# Side-chain replacements in a minibinder against a YceI-like protein

The target was a lipid/polyisoprenoid-binding YceI-like domain-containing protein from the Chryseobacterium group.

Target sequence: MKYLLILFLGISTGLFGQVQNSFPYKNADLSKIIHNQDTFYIGQIDGDKAYKIKFESVVKNPLAPEKYIIIGVTDVEGIITNFKGEIIFKEKFAVKNNPDTVLLFGDFNFSEVSSRHNTDFFKGKIRVQTGSDISKSDGLSNVTFKGELKRAEDKTHQIWFGNFYHNDIDKVIFR

Starting binder sequence: MTKKQNLKVLADSIENGKDIANFLKWLLKNGKFLSKEQRKKFRKKLKKTEKSVKKLEKEYERDK

Modelled complex:
Amino acid sequence: MKYLLILFLGISTGLFGQVQNSFPYKNADLSKIIHNQDTFYIGQIDGDKAYKIKFESVVKNPLAPEKYIIIGVTDVEGIITNFKGEIIFKEKFAVKNNPDTVLLFGDFNFSEVSSRHNTDFFKGKIRVQTGSDISKSDGLSNVTFKGELKRAEDKTHQIWFGNFYHNDIDKVIFR
Amino acid sequence: MTKKQNLKVLADSIENGKDIANFLKWLLKNGKFLSKEQRKKFRKKLKKTEKSVKKLEKEYERDK
């Protein structure tokens, strides 16, 4: 019932507006949410090797407001590696039965900054679950990344990273 | 939101919840250095996540 009313409000505002109601792309800055208060995301490679990833800089592109410029580090068993890249948001959805929650979907494409020819590449999908008023977010939301890690001459590996335990993630030791 | 779009969001949310649950299972199995408090917290989170996934799966089957 309530979700049909939300849908009808969309109908009342537009023959044209419904397709363009991409709130987080136009009027919101997701940098704080992605930055994760400068703390690590925790994850795995192939469900077997633990990784941590941290975004040191997250900057919204002022000329392409759906795009975010990324600089960060990975931590694999104490070995720190720098990476750079971008996140491009593409879709926003309401959550049925939770009108105060939105889902945001996008792509990420990162590369390790290396002095060697065999640079690792990370690509895949980002999923953000956050409050519908992004301006009131404290910079912590449920953020997950799922995709692939590829080296130039090596097989593709599955990767997953998340921040579902915000305040406790830094205290978890993977070794 | 169309029926097709809603089912896509449900399927994505189910997959995400399963990925979180699988990671928590891995942490509990392989994280011998986890404190007693951390293990209790992760077991509680795992149970909550699995319950949520089952609820979403019921919703998906109802709505498909």

Every structure and outcome described here was predicted, and none rests on a measurement.

## Round 1: Asp63Glu

Asp63, in the binder's second helix, had no stable contact with the target. Lengthening it to glutamate left predicted binding unchanged, and the starting design remained the parent, the best design so far. Glu63 found no partner either, which probably explains the result.

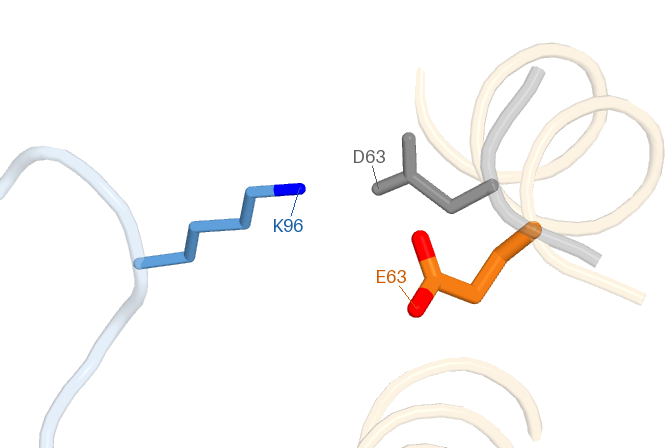
Asp63Glu near target Lys96, with the old side chain in gray, the new one in orange and the target in blue. Dashes in these pictures mark polar contacts in a single prediction; the text follows the consensus of the predictions, so the two can differ.

## Round 2: Val9Thr/Asn16Gln

In the first helix, Val9 rested against target Phe93, while Asn16 lay against target Arg127 and hydrogen-bonded to Thr144. Predicted affinity fell with the double replacement. Gln16 kept both partners, but Thr9 only grazed target Phe93 and Arg175, and binder Asp12 lost its salt bridge to Arg127. Either a hydroxyl in a nonpolar contact or the longer amide could have been responsible.

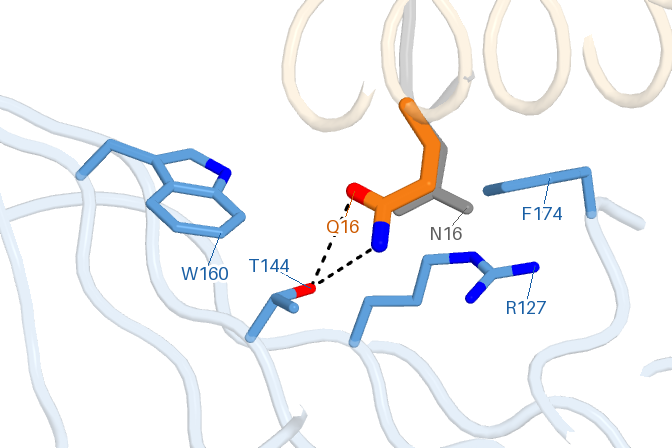
Asn16Gln with target Arg127, Thr144, Trp160 and Phe174.

## Round 3: Lys41Arg/Phe42Leu

In the second helix, Lys41 formed a salt bridge with target Asp168, and Phe42 touched target Val172. The variant performed about as well as the parent in silico. Neither new residue held a steady contact, suggesting that the original interactions contributed little in this background.

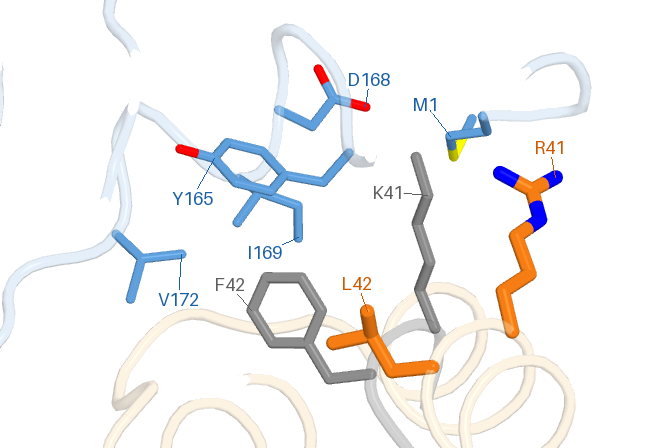
Lys41Arg/Phe42Leu with target Tyr165, Asp168, Ile169 and Val172.

## Round 4: Asp63Leu

Binder Asp63, which lacked a steady partner, was replaced by leucine. Predicted affinity stayed level. The pose shifted, but Leu63 also remained free of the target, so neither charge nor hydrophobicity seemed to matter here.

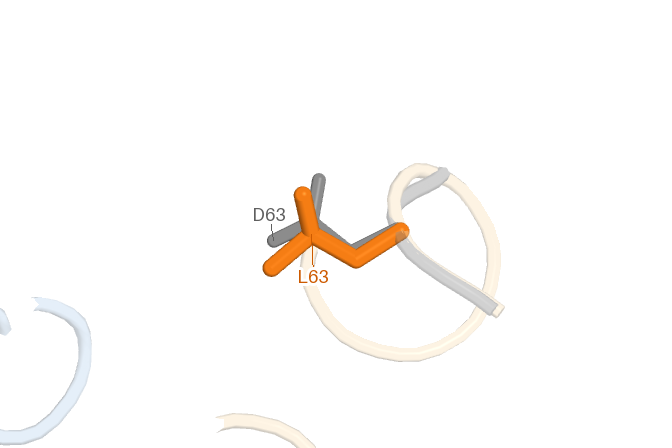
Asp63Leu, with no target residue close enough to be drawn.

## Round 5: Leu24Ala/Glu59Lys

Leu24 in the first helix contacted target Phe164, and Glu59 in the second paired with target Lys96. Predicted binding was unchanged by their replacement. Ala24 met target Tyr165 in a shifted pose, while Lys59 had no partner. The salt bridge appeared dispensable, although opposing effects of the two replacements could not be excluded.

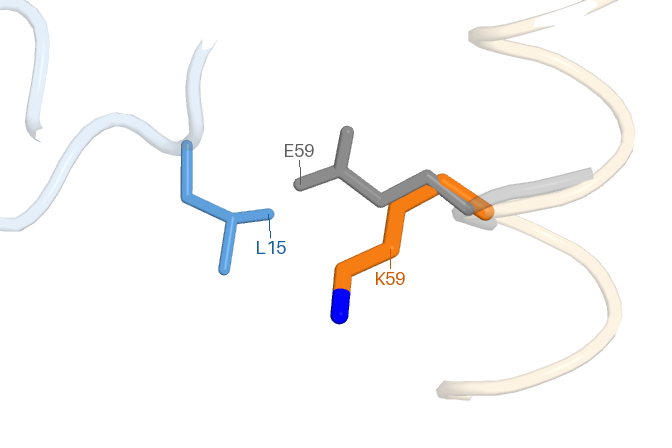
Glu59Lys near target Leu15.

## Round 6: Asn6Asp

Asn6, in the first helix, made no persistent target contact. Introducing aspartate had no clear effect on predicted affinity. Asp6 only brushed target Lys96, probably too loosely to gain much from the opposite charges.

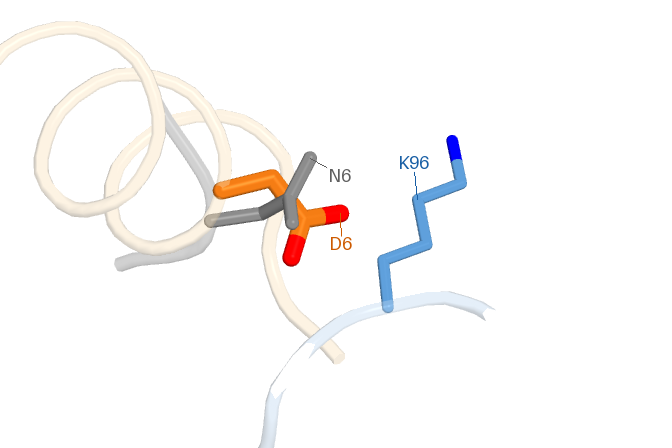
Asn6Asp beside target Lys96.

## Round 7: Arg62Thr

Arg62, in the second helix, placed its positive charge close to that of target Lys96. With threonine there, predicted binding was much the same. Thr62 made no stable contact, and any repulsion it relieved was presumably weak.

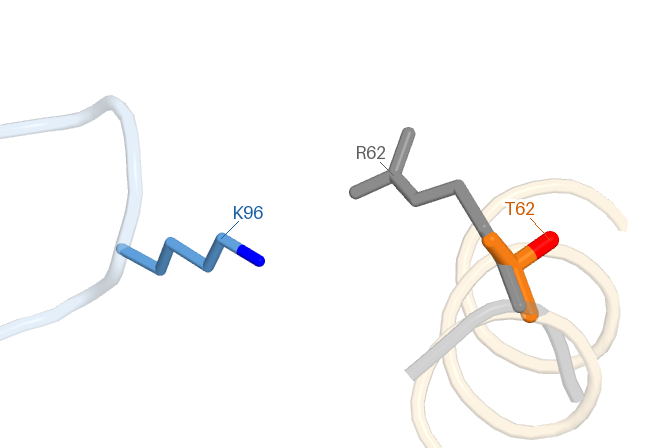
Arg62Thr with target Lys96.

## Round 8: Lys45Met

Lys45, in the second helix, lay at the edge of contact with target Phe164 and Tyr165. Methionine was predicted to improve binding, and this variant became the parent. Met45 settled against both rings and target Leu4. Its flexible, uncharged side chain probably suited this aromatic surface better than lysine, whose charge is costly to bury.

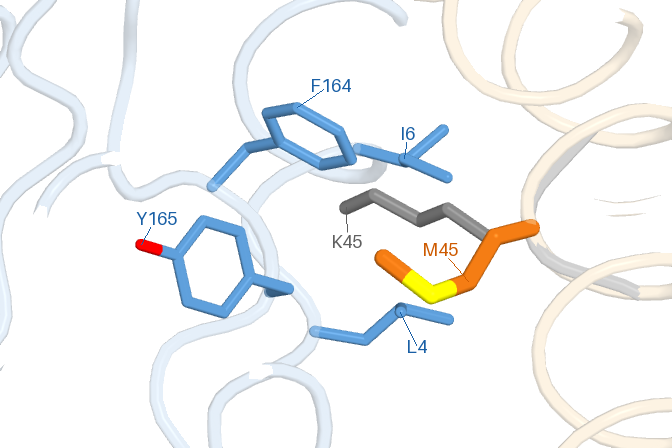
Lys45Met with target Leu4, Ile6, Phe164 and Tyr165.

## Round 9: Glu15Tyr

Glu15, in the first helix, formed a salt bridge with target Lys146. The tyrosine variant roughly matched the parent in silico. It adopted a different pose in which Tyr15 had no lasting contact, so this ion pair did not appear essential.

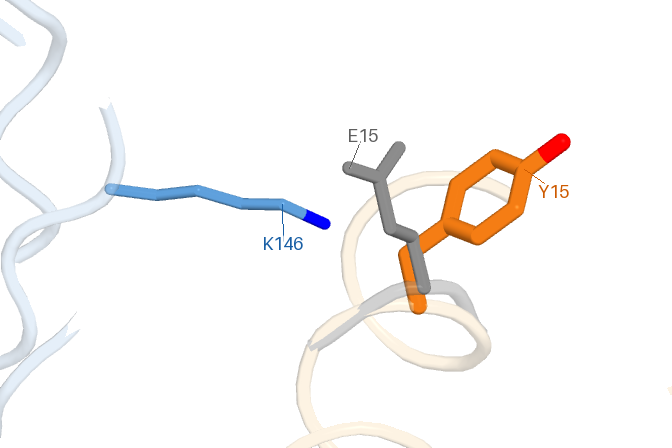
Glu15Tyr near target Lys146.

## Round 10: Trp26Ile

Trp26, in the first helix, lay across target Gln44, Asp48 and Ala50 and hydrogen-bonded to the Asp48 backbone. Predicted affinity was lower with isoleucine. The binder took a different pose, with Ile26 touching only target Gly47. The small, branched side chain probably could not cover the surface that the flat ring system had.

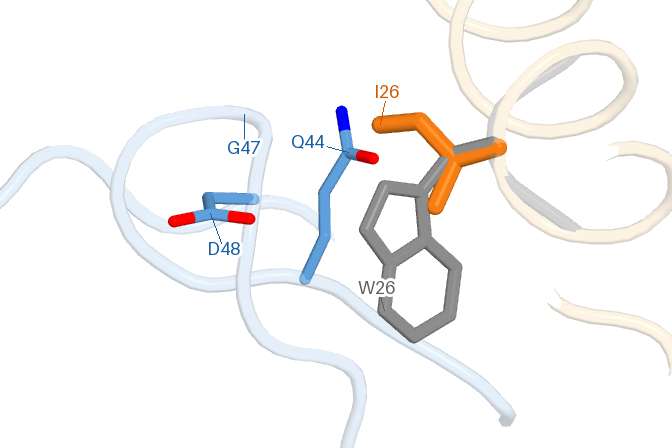
Trp26Ile with target Gln44, Gly47 and Asp48.

## Round 11: Lys8Phe

In the current parent, Lys8 of the first helix had no regular target partner. Predicted affinity rose with phenylalanine, which was carried forward alongside Met45. Phe8 nestled against target Phe93 and Phe105, and binder Asp12 gained packing against target Arg127. Burial of an aromatic patch was the likely benefit.

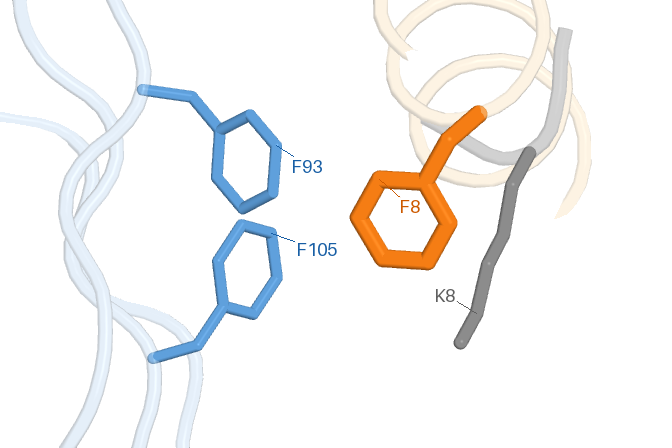
Lys8Phe with target Phe93 and Phe105.

## Round 12: Leu10Gln

Leu10, in the first helix, made no sustained contact with the target. Glutamine left predicted binding unchanged. Gln10 likewise stayed out of the interface, which may explain the tolerance, although some packing elsewhere was lost as the pose shifted.

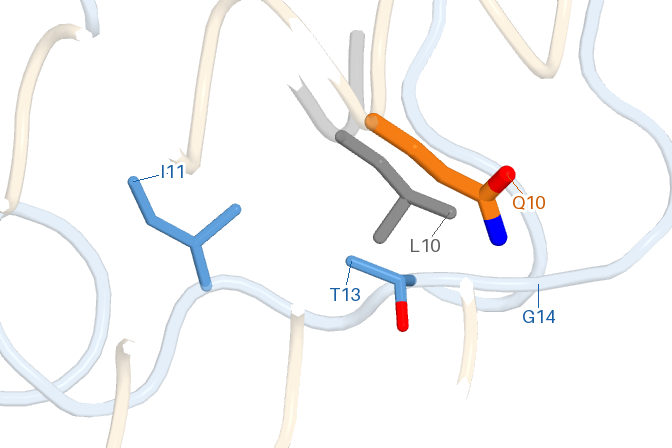
Leu10Gln near target Ile11, Thr13 and Gly14.

## Round 13: Val9Met/Lys41Ile

Binder Val9 sat against target Phe93 and Leu103, and binder Lys41 paired with target Asp168. Together, the replacements were predicted to impair binding. Met9 kept the same partners, Ile41 had none, and binder Phe23 and Leu27 parted from target Tyr165 and Phe174, respectively. Extra bulk at position 9 may have displaced the helix, but its effect was not isolated.

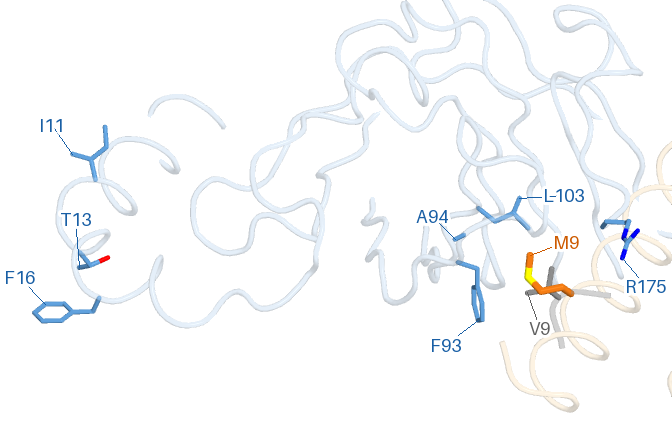
Val9Met with nearby target residues, including Phe93, Ala94 and Leu103.

## Round 14: Asp12Tyr

Asp12, in the first helix, contacted target Phe105 and formed a salt bridge with Arg127. The tyrosine variant underperformed in silico. Tyr12 reached further, hydrogen-bonding to target Thr144 and the Lys125 backbone, but the salt bridge disappeared, and binder Phe8 and Asn16 lost their packing on target Phe93 and Arg127, respectively. The added contacts apparently did not repay the loss of charge pairing and fit.

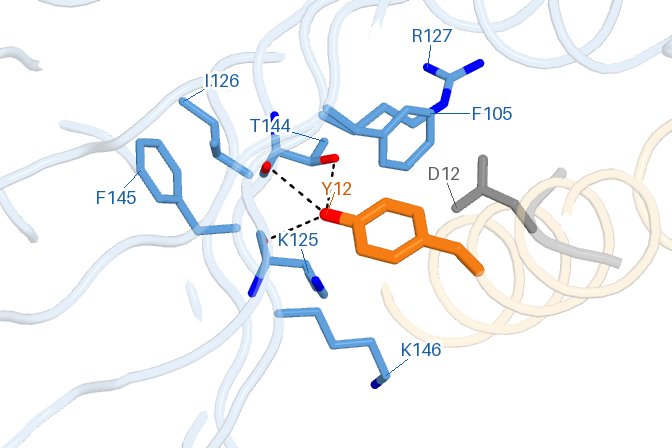
Asp12Tyr with target Phe105, Lys125, Arg127, Thr144 and Lys146.

## Round 15: Val9Ser/Met45Tyr

In the parent, Val9 contacted target Phe93 and Leu103, while Met45 leaned on target Phe164. Predicted binding was reduced when both were replaced. Ser9 only skimmed target Ala94 and Leu103, whereas Tyr45 engaged target Phe164, Ile169 and Phe174. Lost nonpolar packing at position 9 was a plausible cause, though the larger ring at 45 may also have contributed.

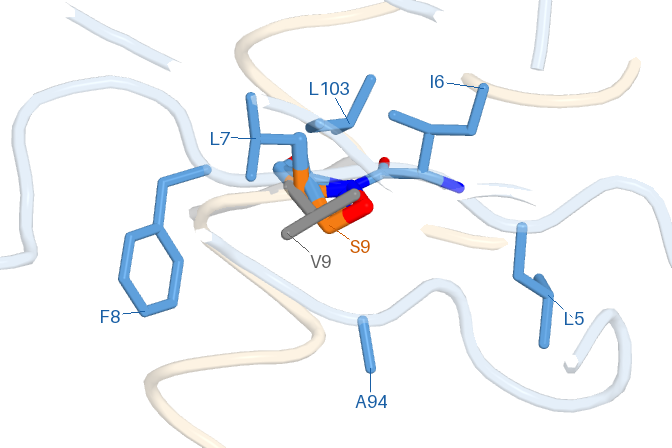
Val9Ser with nearby target residues, including Ala94 and Leu103.

## Round 16: Asn6Phe/Phe42Leu

Binder Asn6 lightly touched target Phe16, and binder Phe42 now lay against target Asp168. This pair of replacements lowered predicted affinity. Phe6 met target Leu5 and Leu42 met target Ile169, while binder Phe8 and Asp12 lost their packing on target Phe105 and Arg127, respectively. That disturbance may explain the decline, which could not be assigned to either replacement alone.

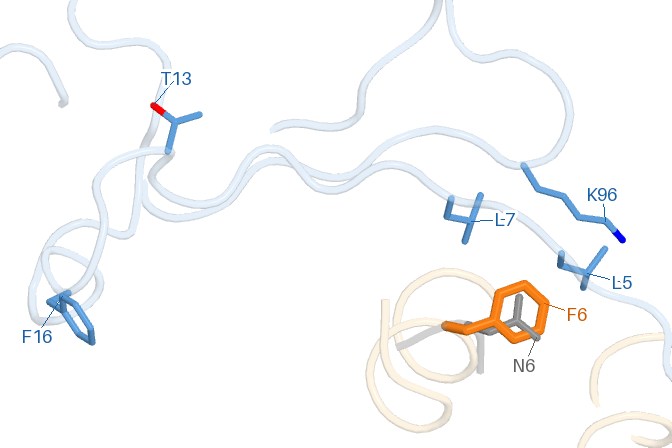
Asn6Phe with nearby target residues, including Leu5, Phe16 and Lys96.

## Round 17: Met1Gln/Lys4Glu

Met1, in the binder's N-terminal loop, rested on target Lys96, and Lys4, in the first helix, had no stable partner. The variant outperformed the parent in silico and took its place. Gln1 lay against target Ala94 and hydrogen-bonded to its backbone, while Glu4 remained unengaged. The new hydrogen bond may have helped, as may the charge reversal at position 4, but the two were not tested separately.

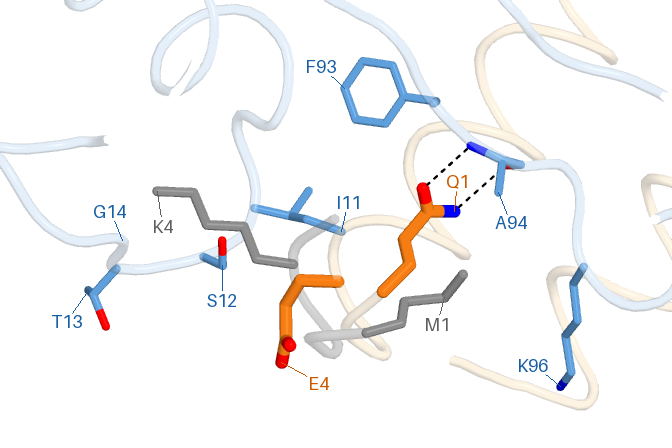
Met1Gln/Lys4Glu with nearby target residues, including Phe93, Ala94 and Lys96.

## Round 18: Trp26Phe

Binder Trp26 covered target Gln44, Asp48, Ala50 and Phe174 and hydrogen-bonded to the Asp48 backbone. Predicted affinity was about the same with phenylalanine, and the parent was retained. Phe26 kept only the Ala50 contact, so the contacts did not explain this tolerance. Set beside the isoleucine result, it suggested that an aromatic ring mattered more than the hydrogen bond.

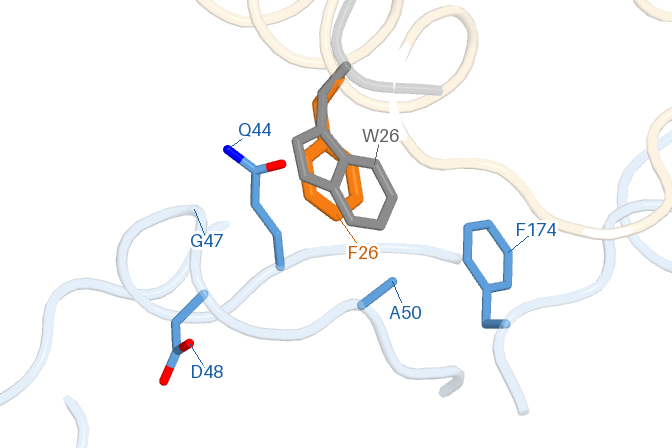
Trp26Phe with target Gln44, Gly47, Asp48, Ala50 and Phe174.

## The combined design: Met1Gln/Lys4Glu/Lys8Phe/Lys45Met

The best design overall carried the replacements from rounds 8, 11 and 17. Its predicted affinity was far higher than that of the starting design, and its interface was modelled with confidence.

Final binder sequence: QTKEQNLFVLADSIENGKDIANFLKWLLKNGKFLSKEQRKKFRKMLKKTEKSVKKLEKEYERDK

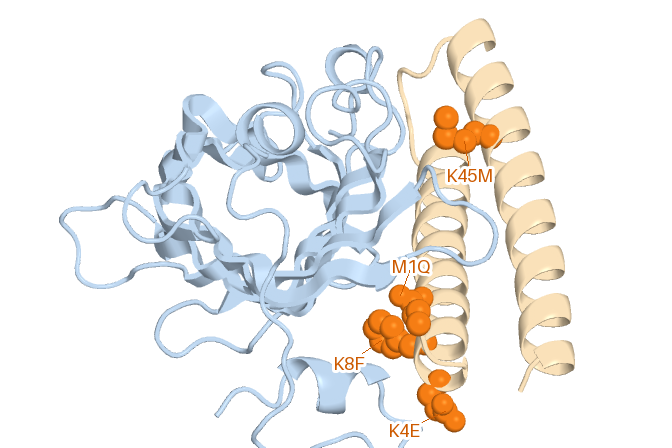
The final complex, with the target in pale blue, the binder in pale orange and the side chains that differ from the start as orange spheres.

## What the predictions favored against this target

The predictions favored nonpolar side chains over two aromatic patches on the target. At the first, binder Phe8 and Val9 covered target Phe93, Leu103 and Phe105. At the second, binder Met45 met target Phe164 and Tyr165, beside binder Ile20 and Phe23, which covered target Trp160 and Phe164 but were never varied. Both single replacements that raised predicted affinity put a hydrophobic residue in place of a poorly engaged lysine.

Between these patches, the modelled interface was polar. Binder Asp12, Ser13 and Asn16 gathered around target Arg127, with Asn16 also bonding to target Thr144, and a short acidic residue was preferred to tyrosine at position 12. Further along the helix, position 26 favored an aromatic side chain near target Ala50. At the binder's N-terminus, Gln1 and Glu4 were favored as a pair.

The predictions argued against a bulky ring at binder position 12, a small aliphatic residue at 26, and the Asn6Phe/Phe42Leu combination. Valine was the safest choice at 9, since every variant that replaced it had lower predicted affinity, although each carried a second change. The replacements tried at 10, 15, 24, 59, 62 and 63 made little difference, suggesting that adjusting peripheral charges offered less than covering the aromatic patches while preserving the contacts around target Arg127.